A two-helix minibinder for NifU

A tyrosine on the first helix of the nitrogen fixation protein NifU, from Ectothiorhodospiraceae, offers its ring to both helices of a 63-residue minibinder. Around it lie nonpolar side chains, arginines and exposed backbone. All structures here, and all gains or losses in binding, are computed predictions that no measurement has confirmed.

Target sequence: MADDLLKLYQDVVLAHNRQPHNFVEVDPATHRGHGYNPLCGDRIELTLDVRDGVIATIGFQGESCAIATASASLLTTVLEGRSVDDALAVMDAFNRALDGDETAVVPETLQPLLAVRAFPSRLKCAGLPWASLSAALADDDAAASTEQGQGT

Starting binder: GKKEKIERLIDELFRYLRRYVRERRANLKEGSEEAKKIIEELDKKMEKAVKKYISAIIYLMNQ

The two are predicted to dock like this:
């Protein structure tokens, strides 16, 4: 418990806020998702370049709390290069784990972030980038438009 | 009670973290030598704050 919370904040939260992975807008993007948490004012935008069912590139932007930023940074790290189907499976497992399902298996990279469960009022912060991912992958019209304008 | 004290400490820590992230990013974007110095001070203060708040939260959880 104590070690998990220290590891969460020192190794994950601070590191990923100091140097967030893929903190860029992907341009051109095939998919976009926006997430907003009214409780704390966090906002996250994900942009993806999906090619042949694979997330070739993924990035995030936004103004968010330290937990949400670390979660988004880890999301992009874990999901880049995966198929959309694999990404949806990871998302489902992570959301179930945040909800207390001890049988959910998440990638090792995401394990320290689960320590946020000690702070139930902050679960929405950790989940926000994943809700943005769900929104991005549900937008079939954006994907169709972008692919017509691209060669590869 | 104890639960409310823990939630207040969590709220304070997250407010501090939000301010820290905003100020750090603004100084990174600015990129001057003075901004780099400000980032070093922000990082040092944040590390102290995390240790202080987490220690207090763990203490209360173990009561």
């Amino acid at each position: 418990m104590a070690d998990d919370l220290l590891k969460l904040y020192q190794d994950v939260v601070l590191a990923h806020n100091r140097q967030p992975h893929n903190f860029v807008e992907v341009d051109p993007a095939t998919h976009r998702g926006h997430g907003y948490n009214p409780l704390c004012g966090d906002r996250i935008e994900l942009t993806l370049d999906v090619r042949d069912g694979v997330i070739a590139t993924i990035g995030f932007q936004g103004e968010s709390c330290a937990i949400a930023t670390a979660s988004a940074s880890l999301l992009t790290t874990v999901l880049e290069g995966r198929s959309v189907d694999d990404a949806l499976a990871v998302m489902d497992a992570f959301n179930r784990a945040l909800d207390g399902d001890e049988t959910a298996v998440v990638p090792e990279t995401l394990q320290p972030l689960l320590a946020v469960r000690a702070f139930p009022s902050r679960l929405k912060c950790a989940g926000l980038p994943w809700a943005s991912l769900s929104a991005a992958l549900a937008d079939d019209d954006a994907a169709a438009s972008t692919e017509q304008g691209q060669g590869t | 009670g104890k639960k409310e004290k823990i939630e207040r400490l969590i709220d304070e820590l997250f407010r501090y973290l939000r301010r820290y992230v905003r100020e750090r990013r603004a100084n990174l974007k600015e990129g001057s030598e003075e901004a780099k110095k400000i980032i070093e001070e922000l990082d040092k203060k944040m590390e102290k704050a995390v240790k202080k708040y987490i220690s207090a939260i763990i203490y209360l959880m173990n009561q």

That tyrosine is target Y9. Each round mutates the working design, the best binder so far, and is compared with it.

Round 1 tries F14→G + R18→Y + D43→F. On the binder's first helix, F14 rests on target I67 and R122, while binder R18 bonds to target D42 and the C40 backbone. D43, on the second helix, pairs with target R18. The variant is predicted to bind worse. It has no reliable pose, so lost packing and salt bridges are only a plausible cause.

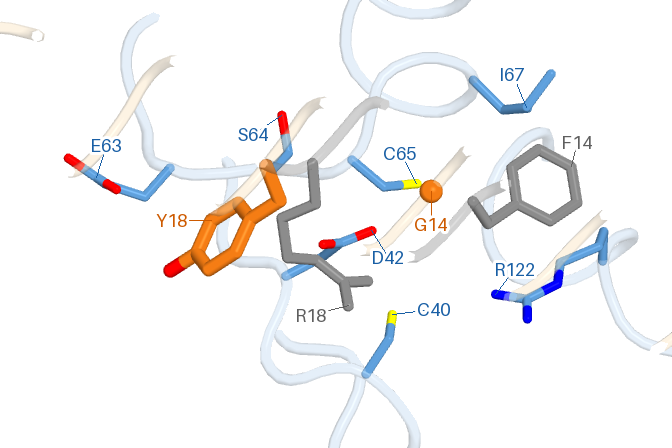
Binder R18→Y + F14→G laid onto the earlier pose near target C40, D42, I67 and R122, with old side chains gray, new ones orange and target residues blue. Throughout, dashed lines are the polar contacts of just the one model drawn; the text counts only contacts that most of the models share.

Round 2 brings K3→E + I10→F + F14→S. K3 has no lasting contact, I10 touches target F119, and F14 covers target I67 and R122. The predicted effect is strongly positive, and this becomes the working design. F10 reaches target L5, F119 and R122, S14 only grazes the surface, and E3 stays free. Moving the ring one helical turn may fill the site better, though no mutation is tested alone.

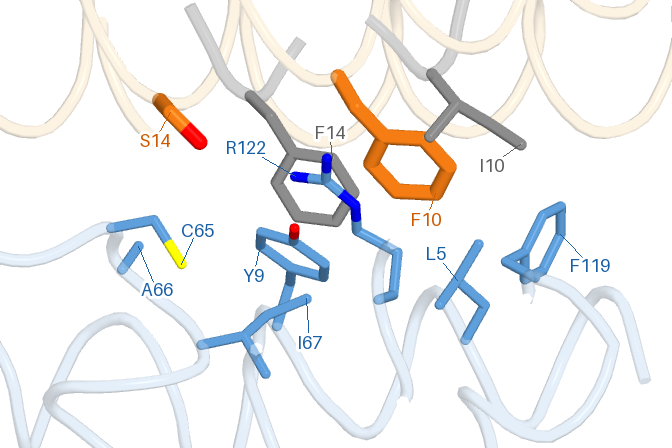
Binder I10→F + F14→S beside target L5, A66, F119 and R122.

Round 3 tests E7→D + E30→I + I54→F. E7 bonds to target S121 and R122, E30 is off the interface, and I54, on the second helix, sits against target L5, L6 and Y9. This design is predicted to bind much worse. D7 keeps both partners, but F54 lies on target Y9, Q10 and V13, and the binder shifts. The ring may be too bulky for the isoleucine's place.

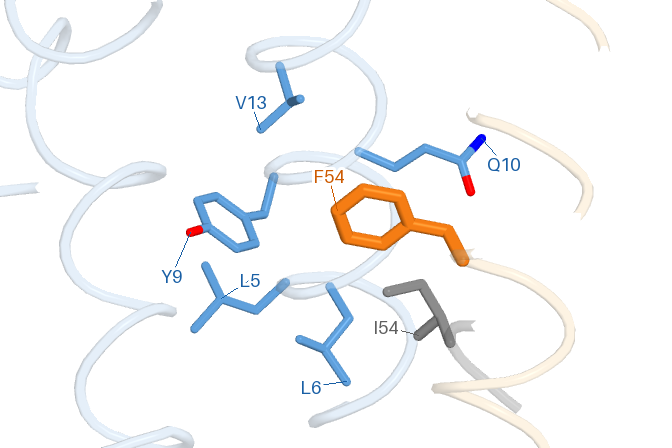
Binder I54→F with target L5, L6, Y9, Q10 and V13.

Round 4 combines E7→D + L28→E + I54→F, altering the same contacting residues along with L28, which has no target partner. The predicted effect is strongly negative. No dependable pose emerges to explain it, though the mutations shared with round 3 come under suspicion.

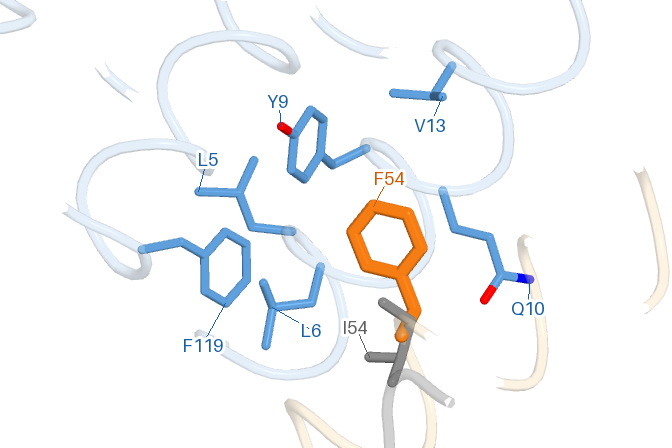
Binder I54→F near target L5, L6, Y9 and F119.

In round 5 the mutations are L17→H + R24→E + K51→Q. L17 nestles against target L14, N17 and A66, R24 lies on target R18 despite their like charges, and K51 brushes target L6 and Q10. Predicted binding is far worse. H17 hydrogen-bonds to target N17 but leaves L14, E24 scarcely reaches target R18, and Q51 bonds to target Q10. The new polar bonds apparently cannot repay the lost packing.

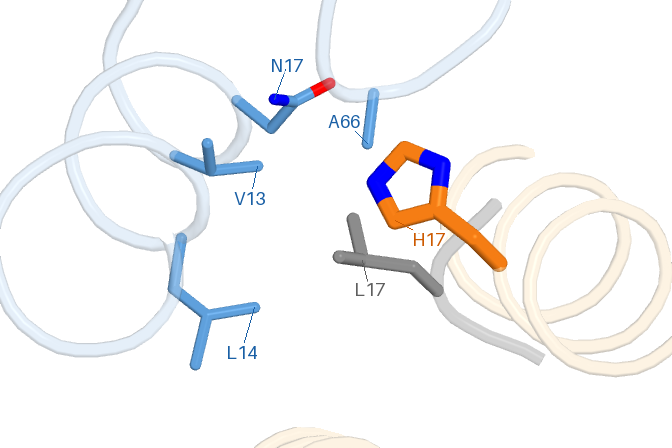
Binder L17→H among target V13, L14, N17 and A66.

Round 6 makes G1→S + E7→D + A26→R. Of these, only E7 engages the target, at S121 and R122. The variant is predicted to bind better and becomes the working design. D7 keeps only target S121, while S1 and R26 remain free. Binder S14 and R18 gain hydrogen bonds to the target backbone at A66 and S64, and binder M46 meets target L14. These gains may outweigh the salt bridges lost at target R122 and R18.

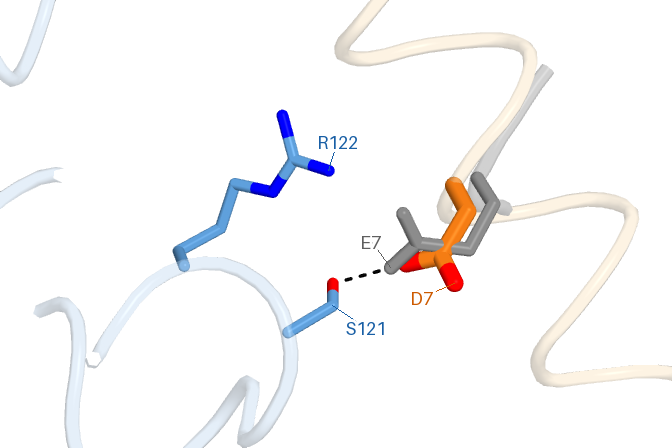
Binder E7→D beside target S121 and R122.

Round 7 applies V21→G + L28→E + I54→F. V21 touches target N17, L28 is free, and I54 lies on target L5, L6 and Y9. A large negative effect is predicted. G21 loses contact, F54 again moves toward target Q10 and V13, and the shifted binder pulls F10 off target L5 and F119. Crowding at position 54 is a likely cause, and glycine may also loosen the helix.

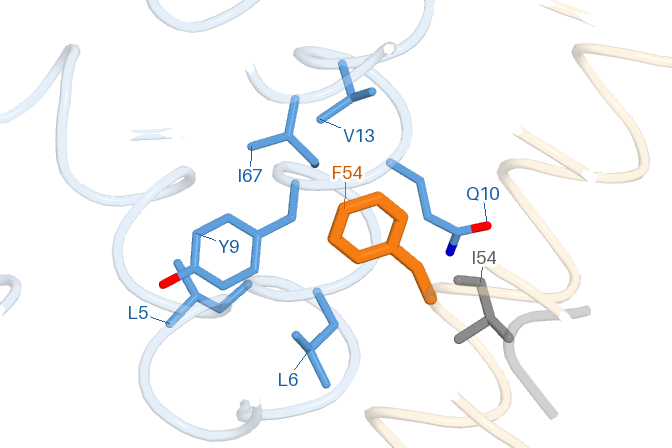
Binder I54→F with target L5, L6, Y9, V13 and I67.

Round 8 introduces R24→A + V50→F + I57→V. R24 leans on target R18, V50 on target Y9 and L14, and I57 on target F119. The result is predicted to bind much worse, and its placement is uncertain. A ring at 50 might crowd the target helix, while the other mutations trim away packing surface.

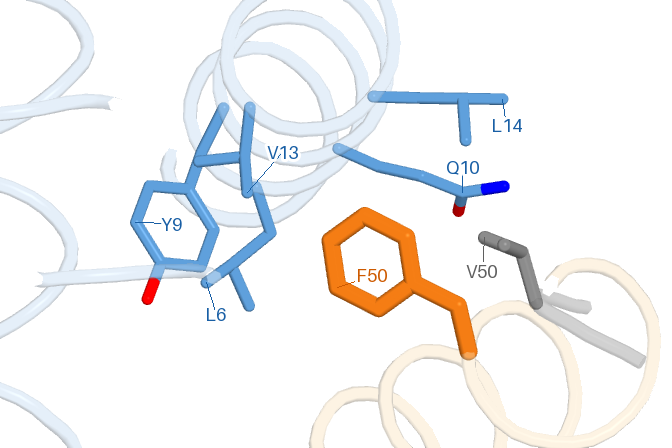
Binder V50→F near target Y9, Q10, V13 and L14.

Round 9 uses L28→E + E30→I + I54→F, where only I54 has target partners, L5, L6 and Y9. The predicted effect is strongly negative. E28 and I30 stay clear, F54 settles on target Y9, Q10 and V13, and binder L13 loses target Y9. The ring again seems to disturb its neighbors.

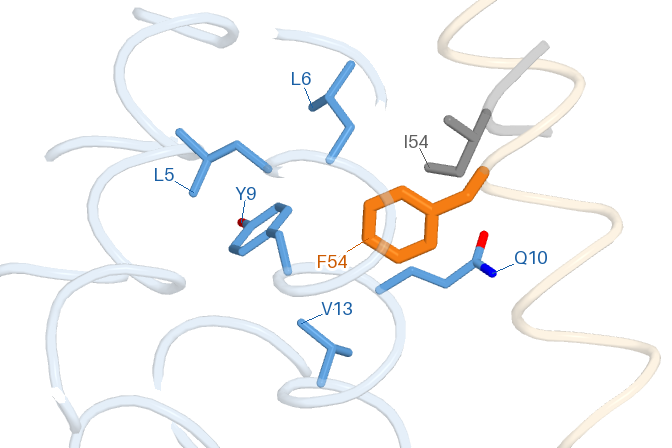
Binder I54→F beside target L5, L6, Y9, Q10 and V13.

Round 10 tries Y16→K + L28→E + E30→I, all at positions without lasting target contact. Predicted binding is essentially unchanged, and the working design stays. E28 just grazes target Q19, and the others remain free. Since E28 and I30 are tolerated here, F54 is the probable cause of the loss in round 9.

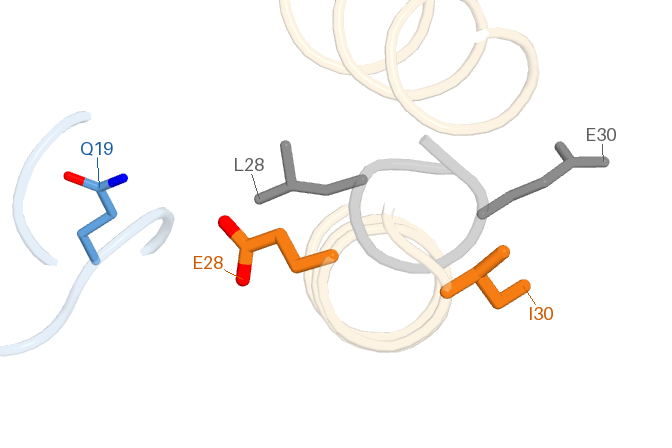
Binder L28→E + E30→I with target Q19.

Round 11 tests L17→V + R24→W + I57→R. L17 contacts target L14, N17 and A66, R24 meets target R18, and I57 meets target F119. The variant is predicted to bind far worse. Without a trustworthy pose, one can only suggest that valine is too short or that arginine suits the nonpolar F119 poorly.

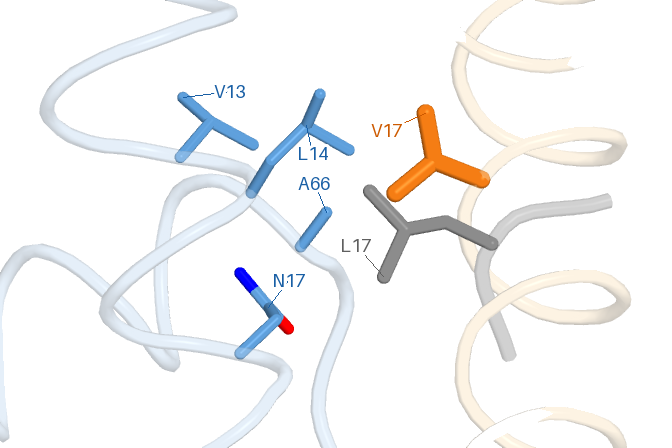
Binder L17→V near target V13, L14, N17 and A66.

Round 12 brings F10→E + L13→T + I57→V. F10 now spans target L5, Y9, F119 and R122, with L13 also on target Y9 and I57 on target F119. The predicted effect is large and negative, with no clear binding position. Putting a charge and a hydroxyl against the target's aromatic rings probably undermines the hydrophobic center of the interface.

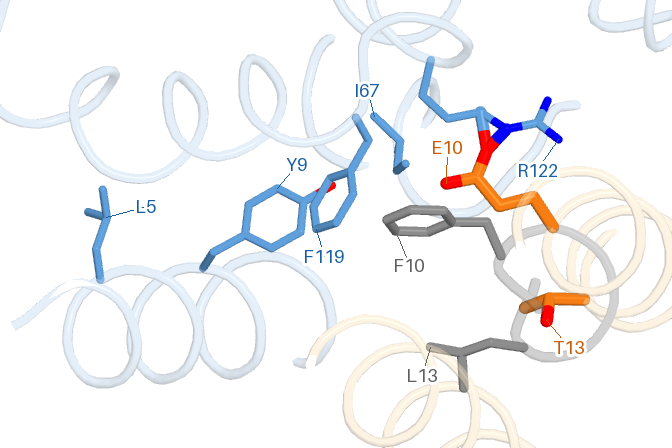
Binder F10→E + L13→T among target L5, Y9, F119 and R122.

Round 13 makes L17→F + Y20→K + I58→L. L17 sits on target L14, N17 and A66, Y20 lies against and bonds to target R18, and I58 touches target A2. This variant is predicted to bind about as well and is not carried forward. F17 keeps the leucine's partners and adds target V13, K20 loses contact, and L58 moves to target L5. Extra packing at 17 may offset the loss at 20.

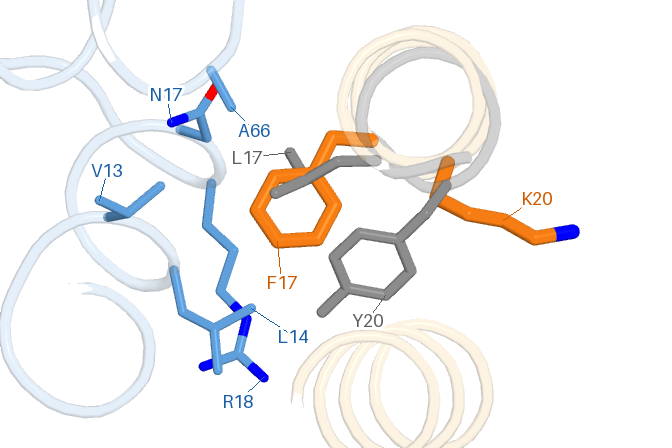
Binder L17→F + Y20→K with target V13, L14, N17, R18 and A66.

Round 14 combines L17→A + R25→Q + K51→R. L17 has the same partners, R25 bonds to the backbone of target N17, and K51 skims target L6 and Q10. Much worse binding is predicted. A17 cannot reach target L14, Q25 rests on target F23, and R51 only brushes target Q10. The binder shifts, taking F10 off target L5 and F119, which suggests that bulk at 17 helps hold it in register.

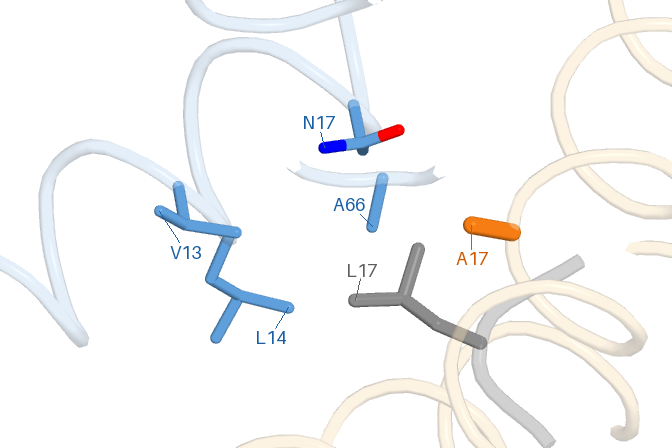
Binder L17→A beside target V13, L14, N17 and A66.

Round 15 applies F10→Y + D11→Y + I58→D. F10 lies among target L5, Y9, F119 and R122, D11 forms a salt bridge with that arginine, and I58 touches target A2. The predicted effect is strongly negative. Y10 hydrogen-bonds to target Y9 but leaves L5, Y11 has no partner, and D58 bonds to the target A2 backbone. The lost salt bridge and the added polarity at nonpolar contacts may both contribute.

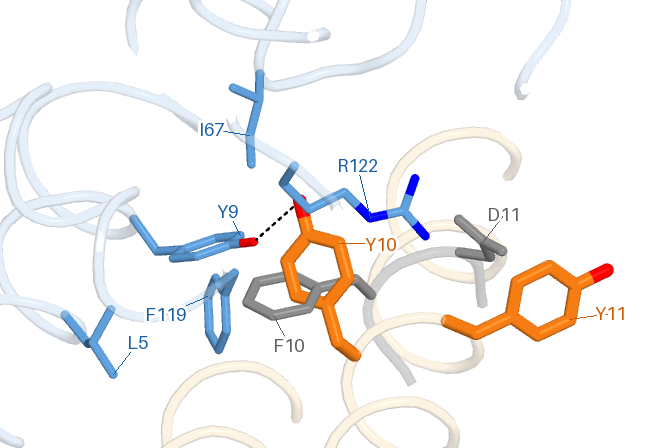
Binder F10→Y + D11→Y near target L5, Y9, I67, F119 and R122.

Round 16 introduces F10→V + V21→T + I54→L. F10 fills the same site, V21 touches target N17, and I54 covers target L5, L6 and Y9. This design is predicted to bind much worse. V10 retains only target F119 and R122, L54 loses target L5, and the pose moves, although T21 bonds to target N17. Thinner packing around target L5 and Y9 is a reasonable explanation.

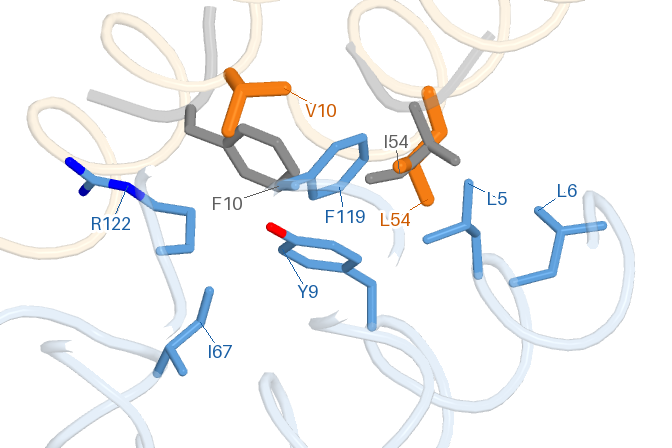
Binder F10→V + I54→L with target L5, L6, Y9, F119 and R122.

The best design overall comes from round 6 and is predicted to bind far better than the start. It carries G1→S + K3→E + E7→D + I10→F + F14→S + A26→R.

Final binder: SKEEKIDRLFDELSRYLRRYVRERRRNLKEGSEEAKKIIEELDKKMEKAVKKYISAIIYLMNQ

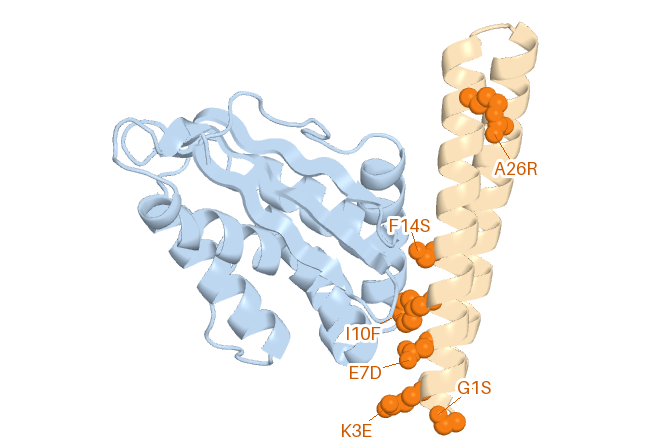
The final complex, with the target pale blue, the binder pale orange and side chains that differ from the start as orange spheres.

The predictions favor a hydrophobic center fitted around target L5, Y9, L14 and F119. On the binder, this means phenylalanine at 10 together with a small serine at 14, a sizable nonpolar residue such as leucine or phenylalanine at 17, and isoleucine at 54, supported by L13, V50 and I57. At the rim, they favor binder D7 facing target S121, D11 facing target R122, and hydrogen bonds from binder S14, R18 and R25 to the target backbone. Binder positions 16, 28 and 30 appear tolerant.

The predictions most consistently disfavor phenylalanine at binder position 54. They also go against variants with smaller or more polar residues at 10 and 17, or with R24 or I57 replaced, though these mutations always come with others and their separate costs are unknown. Against this surface, the modelled designs fare better by keeping close nonpolar packing than by trading it for a new hydrogen bond.